# Mutating an antibody against an arginine-rich face of a repressor

This site on a transcriptional repressor from unclassified Chloroflexota mixes long, positively charged arginines with nonpolar side chains, spread over helices, strands and loops. A binder must cover the greasy surfaces while compensating the charged groups it takes out of water.

The target sequence, possibly a single domain of the protein, is: MGQGQETPEDELRSAGLRVTEQRARVLEIIHSRGPHLGAEEIYAAAREDDADVSLATVYRTMRALRRAGLVELRFFGPDHTHEHYEATGGPEHYHFTCKRCGRVSEFETPVIERLREDLARRNRWDIRQAFFSLEGVCADCASGAEG

The starting antibody Fv is: VH: QVQLQQSGPGLVKPSGTLSLTCAVSGASISSGAEWSWVRQSPGRGLEWIGGIFHSGNTFYSPSLKSRVTMSVDQPKNQFSLHLTSVTAADTAVYYCAREFYGGDYWGQGTLVTVSS VL: DIQLTQSPSSLSVSVGDRVTITCRASQAIDNLVAWYQQKPGKAPKLLLYALNRLASGVPSRFSGSGSGTDFTLTISSLQPEDFATYYCQHDDLLIFFGGGTKVEIK

Modelled complex:
């Protein structure tokens, strides 16, 4: 949540969006509750303040924020079917899923960013998004959970 | 590449039900995006019908809400439109569509004619 | 309901011309305005979203501007492949389209 920098209301204005209580609240939830929120988690948090909000309205709000560039949609999980919403402006994050315990770990690497740049240049692609995830056995499960 | 392939009958009798299916390839329908139906006719121009999310949640145009139902079949990676009690005013080219990160994907369009 | 009125409904222009198409909303709206291009027999294609962001593969001669009730699509130097009908859209809780502007090559 804004550490004295920019409020959700200021972000909305800078993006050219009308400021509504719902838009500001959803954006605040995404900032304050960390990355990896699904739409239903955002809905549950929004209902803490407004019991009348609907899931459909949350989806439409997320669509508005995403089209304005304030949030990004990311995918993870064993079959890439889980979606998360994250505030725009963070570095690209990728996911490792442990097959033993189910823990999902987040990582960044300049190697993947260099790959995206090289492929875009060589193929003249406009690469808007990359999906990359790893599956395996985490260090905790590999070091002590053999059994 | 994401592709949307439409299927369904192009002729429907008055008072019947218009039913169309959009099959998605190159992406999972569980991506969290809204999957939409839009129609286009000479008298009404482009008209958004509604959208559905992989969870089954829907949001419909108020003017059509009483007659429209949409559904998702996750195992088949498809979504469908049903419009009941059709009249000649429902004759249009129907498109399925999906927004994706500063781009859009559209089905090929299906002309549906409502005629006896 | 928000009504989007496009003007002109059609125009005849030459290759190289600067083309301006307007979209007026019946009440003030935010910058969630998009523009679509449609050629005969084809689905609409997204050109611009969120007022002025170019969609993938769209050349920089297309630009968008506006605020409040008045929004504009500009093609800085018309190319032969730009002959089409153009639609504005506002995307909020409900989705509304303008009536379209047909751009014909003179």
């Amino acid at each position: 949540m804004g550490q004295g920098q920019e409020t959700p209301e200021d972000e909305l204005r800078s993006a050219g969006l009308r400021v509504t209580e719902q838009r500001a609240r959803v954006l605040e939830i995404i900032h304050s509750r960390g990355p990896h929120l699904g739409a239903e988690e955002i809905y549950a948090a929004a209902r803490e303040d407004d019991a009348d909000v609907s899931l459909a309205t949350v989806y439409r709000t997320m669509r508005a924020l995403r089209r304005a560039g304030l949030v990004e949609l990311r995918f993870f999980g064993p079959d890439h079917t889980h979606e998360h919403y994250e505030a725009t402006g963070g570095p690209e994050h990728y996911h490792f899923t442990c097959k033993r315990c189910g823990r999902v770990s987040e990582f960044e690497t300049p190697v993947i960013e260099r790959l995206r740049e090289d492929l875009a240049r060589r193929n003249r692609w406009d690469i808007r998004q990359a999906f990359f995830s790893l599956e395996g056995v985490c260090a905790d499960c590999a070091s002590g959970a053999e059994g | 590449q994401v592709q949307l392939q439409q299927s369904g009958p192009g002729l429907v009798k008055p008072s019947g039900t218009l039913s169309l299916t959009c099959a998605v390839s190159g992406a999972s329908i569980s991506s969290g995006a809204e999957w939409s139906w839009v129609r286009q006719s000479p008298g009404r121009g482009l008209e958004w019908i509604g959208g559905i999310f992989h969870s089954g949640n829907t949001f419909y145009s108020p003017s059509l809400k009483s007659r429209v139902t949409m559904s998702v079949d996750q195992p088949k990676n498809q979504f469908s439109l049903h419009l009941t009690s059709v009249t000649a005013a429902d004759t249009a080219v129907y498109y399925c569509a999906r927004e994706f990160y500063g781009g859009d994907y559209w089905g090929q369009g299906t002309l549906v004619t409502v005629s006896s | 309901d928000i009504q989007l009125t496009q003007s002109p409904s059609s125009l005849s222009v030459s290759v190289g011309d600067r083309v301006t198409i307007t979209c007026r909303a019946s009440q003030a709206i935010d910058n969630l305005v998009a523009w679509y291009q449609q050629k005969p027999g084809k689905a609409p294609k997204l050109l611009l979203y969120a007022l002025n962001r170019l969609a993938s593969g769209v050349p920089s001669r297309f630009s968008g501007s506006g605020s409040g009730t008045d929004f504009t699509l500009t093609i800085s130097s018309l190319q032969p492949e730009d002959f089409a009908t153009y639609y504005c859209q506002h995307d909020d809780l409900l989705i509304f389209f303008g009536g379209g502007t047909k751009v014909e090559i003179k």

Numbering is sequential along each chain. Antibody residues are marked VH or VL, and unmarked residues belong to the target. Every structure, gain, loss and neutral result below is computed rather than measured. Each mutant is compared with the parent sequence, the best design up to that point.

## 1. VH 100 and VL 56

Changing VH Phe100 to Leu and VL Ser56 to His is expected to make little difference. In CDR-H3, VH Leu100 rests against Arg66 and hydrogen-bonds to it through its main chain, where the phenylalanine had no stable contact. VL 56 stays unengaged. A lost salt bridge between VL Asp91 and Arg60 may offset the gains, and neither mutation is kept.

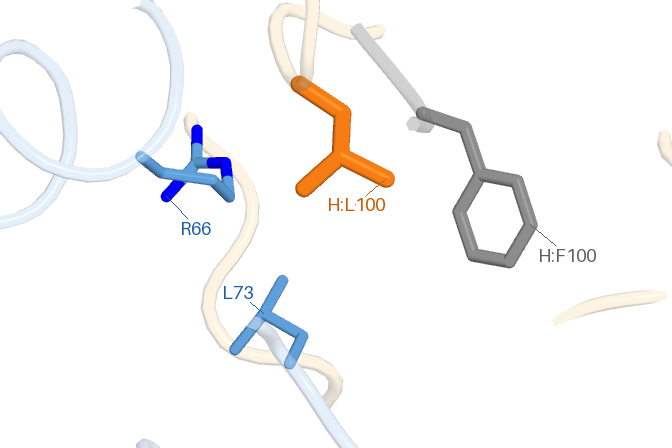
VH Phe100 to Leu near Arg66 and Leu73, with the old binder overlaid on the new pose, the old side chain gray, the new one orange and target residues blue. Dashes in these pictures mark polar contacts in a single prediction; the description keeps to bonds found in a majority of the models.

## 2. VH 34, VH 57 and VL 31

Together, VH Glu34 to Ile, VH Asn57 to Leu and VL Asn31 to Lys are expected to hurt, and the mutant cannot be placed reliably. In the parent sequence, VH Glu34 pairs with Arg60 and Arg63, VH Asn57 touches Leu55, and VL Asn31 lies against Gly16. Removing an acid and adding a base plausibly suits this positive surface poorly. All three are discarded.

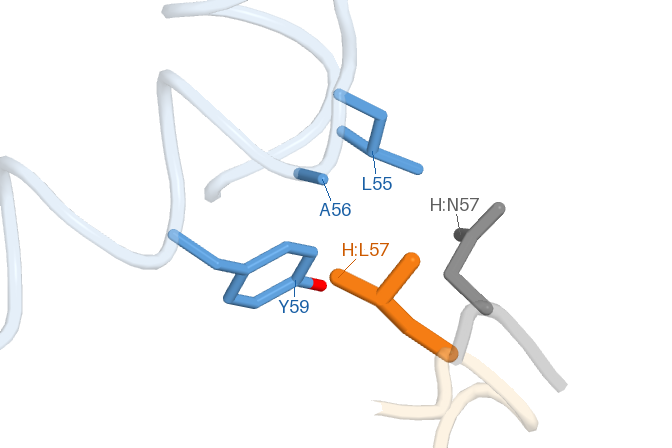
VH Asn57 to Leu, shown with Leu55, Ala56 and Tyr59.

## 3. VH 53 and VL 49

The pairing of VH Phe53 to Tyr with VL Tyr49 to Leu is expected to help. Either ring at VH 53, in CDR-H2, lies against Tyr59. The framework residue VL Leu49 packs against Arg67, which the tyrosine only grazed, so the smaller side chain may fit the arginine's aliphatic stem better. Credit cannot be divided, and both mutations enter the parent sequence.

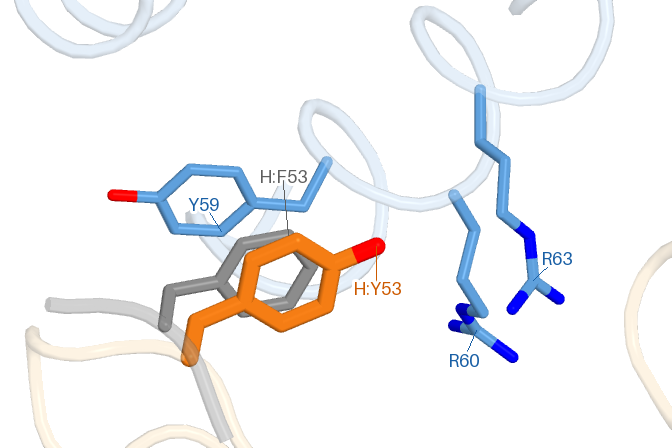
VH Phe53 to Tyr beside Tyr59, Arg60 and Arg63.

## 4. VL 32 and VL 53

With VL Leu32 to Tyr and VL Arg53 to Asp, the mutant is expected to suffer badly, and no dependable pose emerges. The leucine sat against Leu17 and Ala64, where a ring may be too bulky. The arginine hydrogen-bonded to the backbone of Arg66 and Arg67, and aspartate cannot donate such bonds. Either could be responsible, and both are dropped.

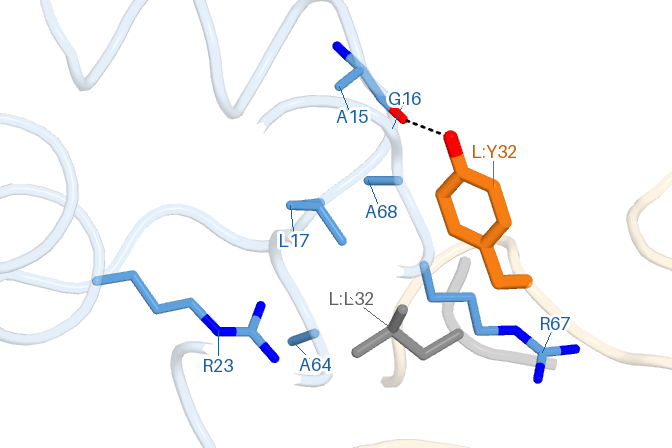
VL Leu32 to Tyr among Leu17, Arg23, Ala64, Arg67 and Ala68.

## 5. VH 55 and VL 32

No clear change is expected from VH Ser55 to Tyr with VL Leu32 to Glu. Where serine made only glancing contact, VH Tyr55 covers Leu55, Ala56 and Tyr59 and bonds to the Ala56 backbone. VL Glu32 keeps Leu17 and trades Ala64 for a salt bridge with Arg23, while VL Asp30 loses its bridge to Arg18. The exchanges appear to balance, and the parent sequence stands.

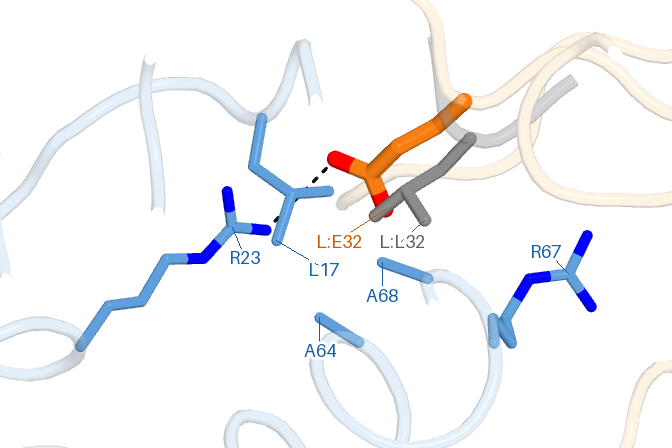
VL Leu32 to Glu with Leu17, Arg23 and Ala64.

## 6. VL 30

On its own, VL Asp30 to Val is expected to hurt severely, leaving no trustworthy pose. This CDR-L1 aspartate packs against Leu17 and Arg18, hydrogen-bonds to the Arg18 backbone, and forms salt bridges with Arg18 and Arg23. Valine is similar in size but can make none of those polar interactions, which probably explains the loss. The aspartate stays.

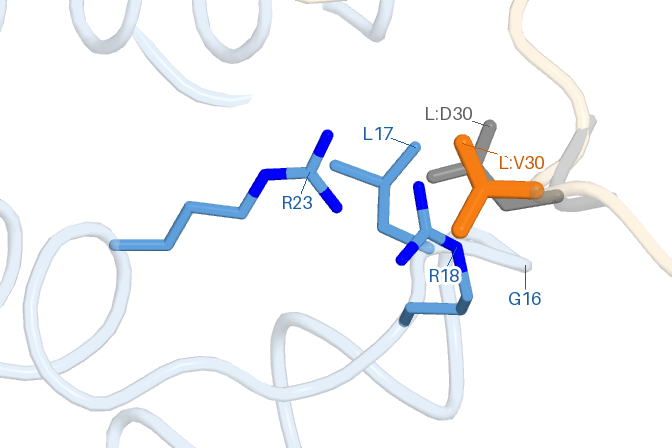
VL Asp30 to Val, overlaid on the earlier pose, near Leu17, Arg18 and Arg23.

## 7. VH 53 and VL 31

Reverting VH Tyr53 to Phe while changing VL Asn31 to Tyr is expected to hurt. The contacts do not show why: VH 53 still meets Tyr59, and VL 31 keeps its packing and backbone-to-backbone hydrogen bond with Gly16. Neither mutation is retained.

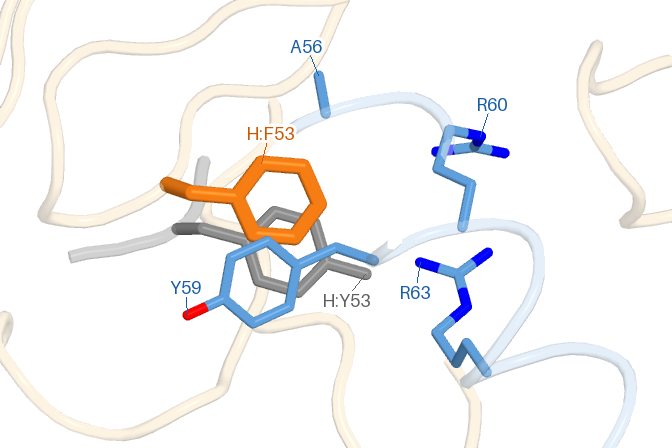
VH Tyr53 to Phe next to Ala56, Tyr59, Arg60 and Arg63.

## 8. VH 31

VH Ser31 to Asp is expected to be neutral. The CDR-H1 serine rests on Phe75, whereas aspartate only brushes Leu73 and Phe75. The added charge forms no salt bridge here, which suggests that an acid needs a suitably placed partner to be useful. Serine remains.

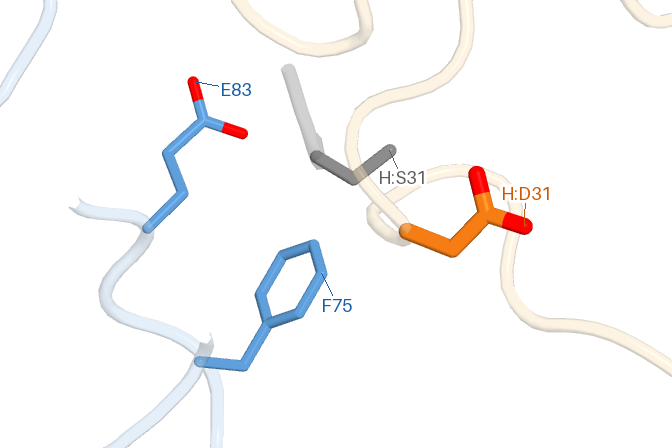
VH Ser31 to Asp near Phe75 and Glu83.

## 9. VH 31, VH 55 and VL 31

The combination of VH Ser31 to Phe, VH Ser55 to Leu and VL Asn31 to Leu is expected to hurt. VH Phe31 leaves Phe75 for the more polar Thr81 and Glu83, VH Leu55 gains packing with the target's Leu55, and VL Leu31 preserves the Gly16 contacts. The mutant is set aside. Every mutant replacing VL Asn31 so far fares worse, though none isolates that position.

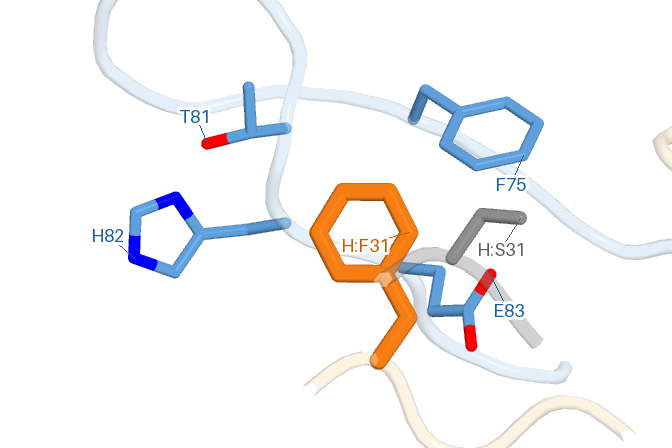
VH Ser31 to Phe with Phe75, Thr81, His82 and Glu83.

## 10. VH 33, VH 54 and VL 93

An improvement is expected from VH Ala33 to Phe, VH His54 to Tyr and VL Leu93 to Asp. VH Phe33 reaches Phe75, where alanine had no lasting contact. VH 54 shifts from grazing Tyr59 to grazing Glu83. In CDR-L3, VL Asp93 keeps the packing on Arg60 and adds a main-chain hydrogen bond to Arg63. Both aromatic packing and an acid near arginines could contribute, and all three mutations carry forward.

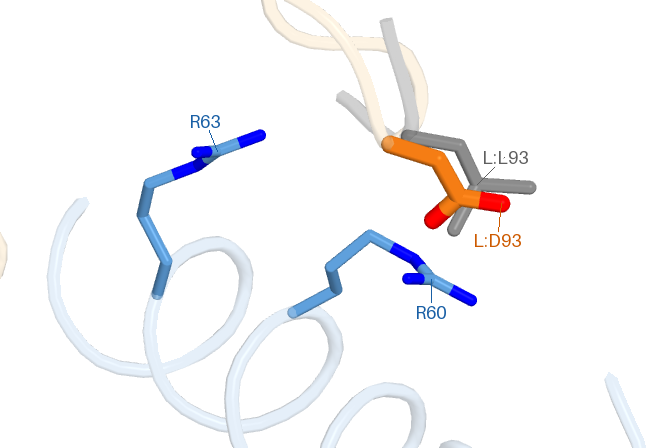
VL Leu93 to Asp beside Arg60 and Arg63.

## 11. VL 94

VL Leu94 to Pro is expected to help. The leucine hardly touches Arg63 and the proline has no persistent contact, so the effect seems indirect, perhaps through stiffening of CDR-L3. Elsewhere, VH Gly32 gains a main-chain bond to Glu83, VH Phe33 reaches Leu73 and VH Asn57 meets Ala56, while VH Phe100 releases Arg66 and Leu73. The proline joins the parent sequence.

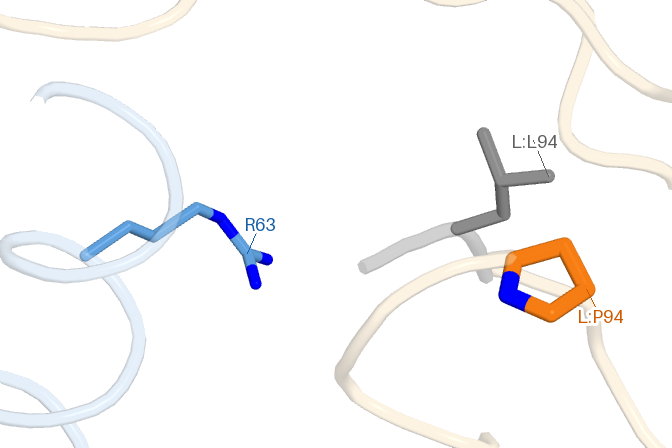
VL Leu94 to Pro, shown with Arg63.

## 12. VH 99 and VL 95

Introducing VH Glu99 to Tyr and VL Ile95 to Tyr is expected to hurt greatly, and the complex is no longer modelled with confidence. The CDR-H3 glutamate bridges Arg66 and Arg67, while the isoleucine only skims Arg63. Lost charge pairing is a likely cause, although crowding by either ring is also possible. Both are rejected.

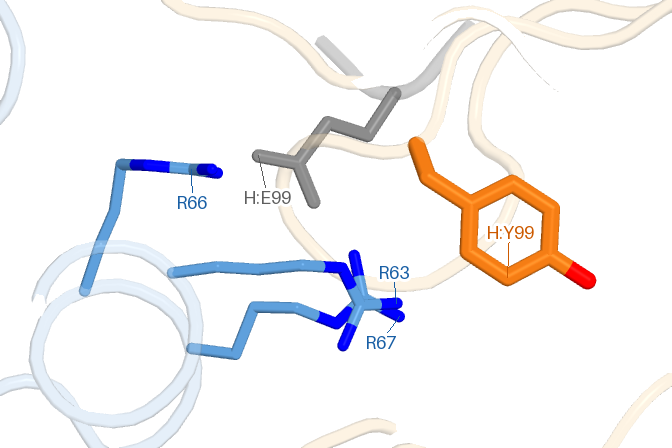
VH Glu99 to Tyr, overlaid on the earlier pose, with Arg63, Arg66 and Arg67.

## 13. VH 57 and VL 53

VH Asn57 to Ser with VL Arg53 to Gln is expected to leave binding about the same. Serine keeps the Ala56 contact. In CDR-L2, glutamine bonds to the backbone of Ala68, whereas arginine bonded to that of Arg67 and packed on Ala68. A neutral hydrogen-bond donor therefore seems adequate here. The parent sequence is unchanged.

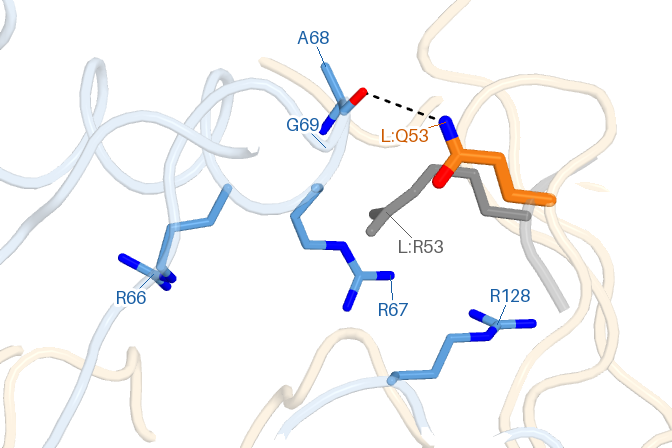
VL Arg53 to Gln near Arg66, Arg67, Ala68 and Gly69.

## 14. VH 53 and VH 57

Little net effect is expected from VH Tyr53 to Leu and VH Asn57 to Leu. VH Leu53 still meets Tyr59, so a ring appears optional, and VH Leu57 contacts Leu55 as well as Ala56. VH Phe100 gains contacts, but VH Glu99 loses its bridge to Arg66. Neither leucine is adopted.

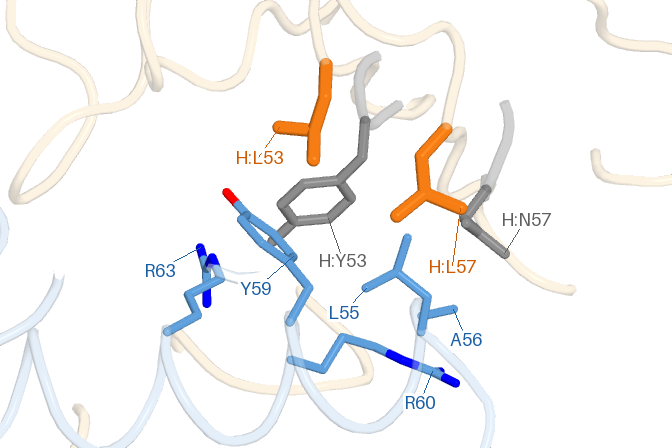
VH Asn57 to Leu and VH Tyr53 to Leu with Leu55, Ala56 and Tyr59.

## 15. VH 101

Changing VH Tyr101 to Phe is expected neither to help nor to hurt. The tyrosine lies against Phe75 and Phe131, while phenylalanine holds no consistent contact. These interactions apparently contribute little, but tyrosine is retained.

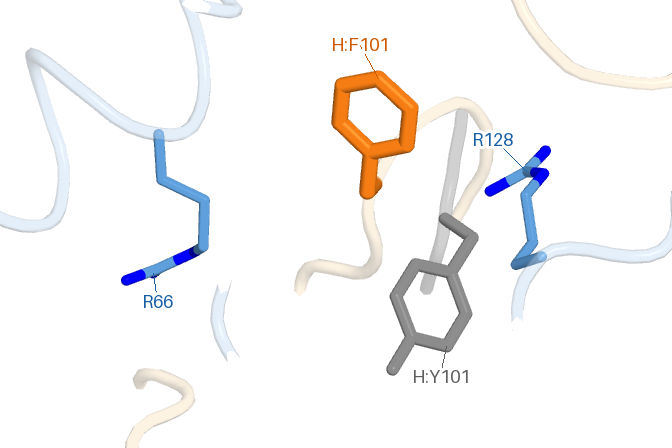
VH Tyr101 to Phe, with the old binder overlaid on the new pose, near Arg66 and Arg128.

## 16. VH 33 and VL 53

VH Phe33 to Ser with VL Arg53 to Gln is expected to hurt substantially. Serine loses the packing on Leu73 and Phe75, and glutamine now scarcely reaches Ala68. VH Phe100 moves onto Leu73 and Phe75, while VH Glu99 loses its bridge to Arg66. Because mutant 13 tolerates the same glutamine, losing VH Phe33 is the likelier cause. Both mutations are discarded.

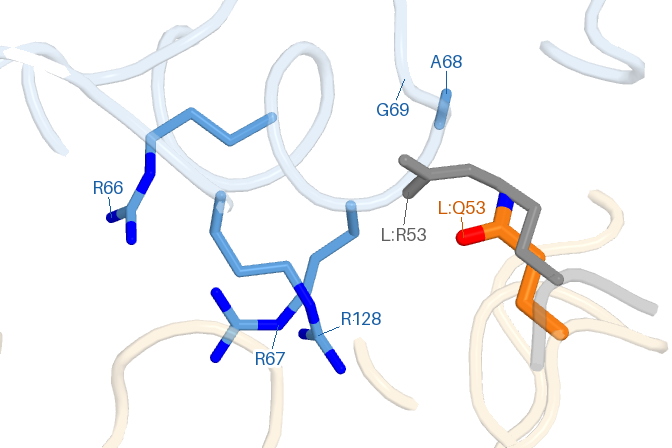
VL Arg53 to Gln with Arg66, Arg67, Ala68 and Arg128.

## The resulting design

Mutant 11 is the best overall. It carries VH Ala33 to Phe, VH Phe53 to Tyr, VH His54 to Tyr, VL Tyr49 to Leu, VL Leu93 to Asp and VL Leu94 to Pro. It is predicted to bind far better than the starting antibody, with moderate confidence in the modelled interface.

Its sequence is: VH: QVQLQQSGPGLVKPSGTLSLTCAVSGASISSGFEWSWVRQSPGRGLEWIGGIYYSGNTFYSPSLKSRVTMSVDQPKNQFSLHLTSVTAADTAVYYCAREFYGGDYWGQGTLVTVSS VL: DIQLTQSPSSLSVSVGDRVTITCRASQAIDNLVAWYQQKPGKAPKLLLLALNRLASGVPSRFSGSGSGTDFTLTISSLQPEDFATYYCQHDDDPIFFGGGTKVEIK

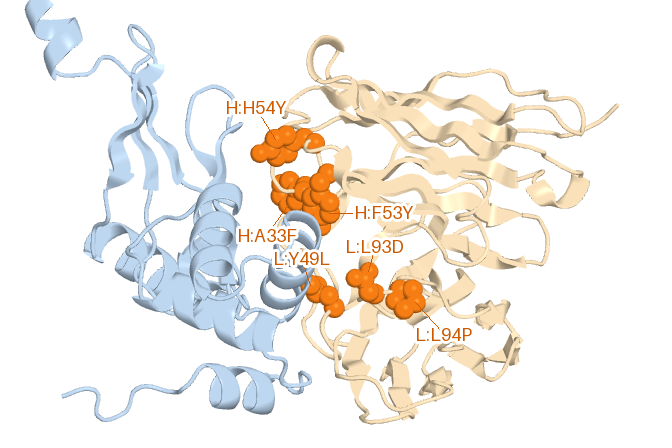
The whole final complex, with the target pale blue, the binder pale orange and side chains that differ from the start as orange spheres.

## What the target wants

The predictions favor acids placed directly against the arginines. In the final model, VL Asp30 and VL Asp92 pair with Arg23, VL Asp93 with Arg60, VH Glu34 with Arg63, VL Asp91 with Arg63 and Arg67, and VH Glu99 with Arg66 and Arg67. Of these, only VL Asp30 is tested alone.

They also favor a large nonpolar side chain at VH 33 over Leu73 and Phe75, tyrosine or leucine at VH 53 against Tyr59, and proline at VL 94. Less directly, they support leucine at VL 49, asparagine at VL 31 and a hydrogen-bond donor at VL 53.

The predictions argue against replacing paired acids with hydrophobic residues, shrinking VH 33, or combining a ring at VL 32 with an acid at VL 53. Extra contacts around VH 55 and VH 57 bring no computed gain in the combinations tried.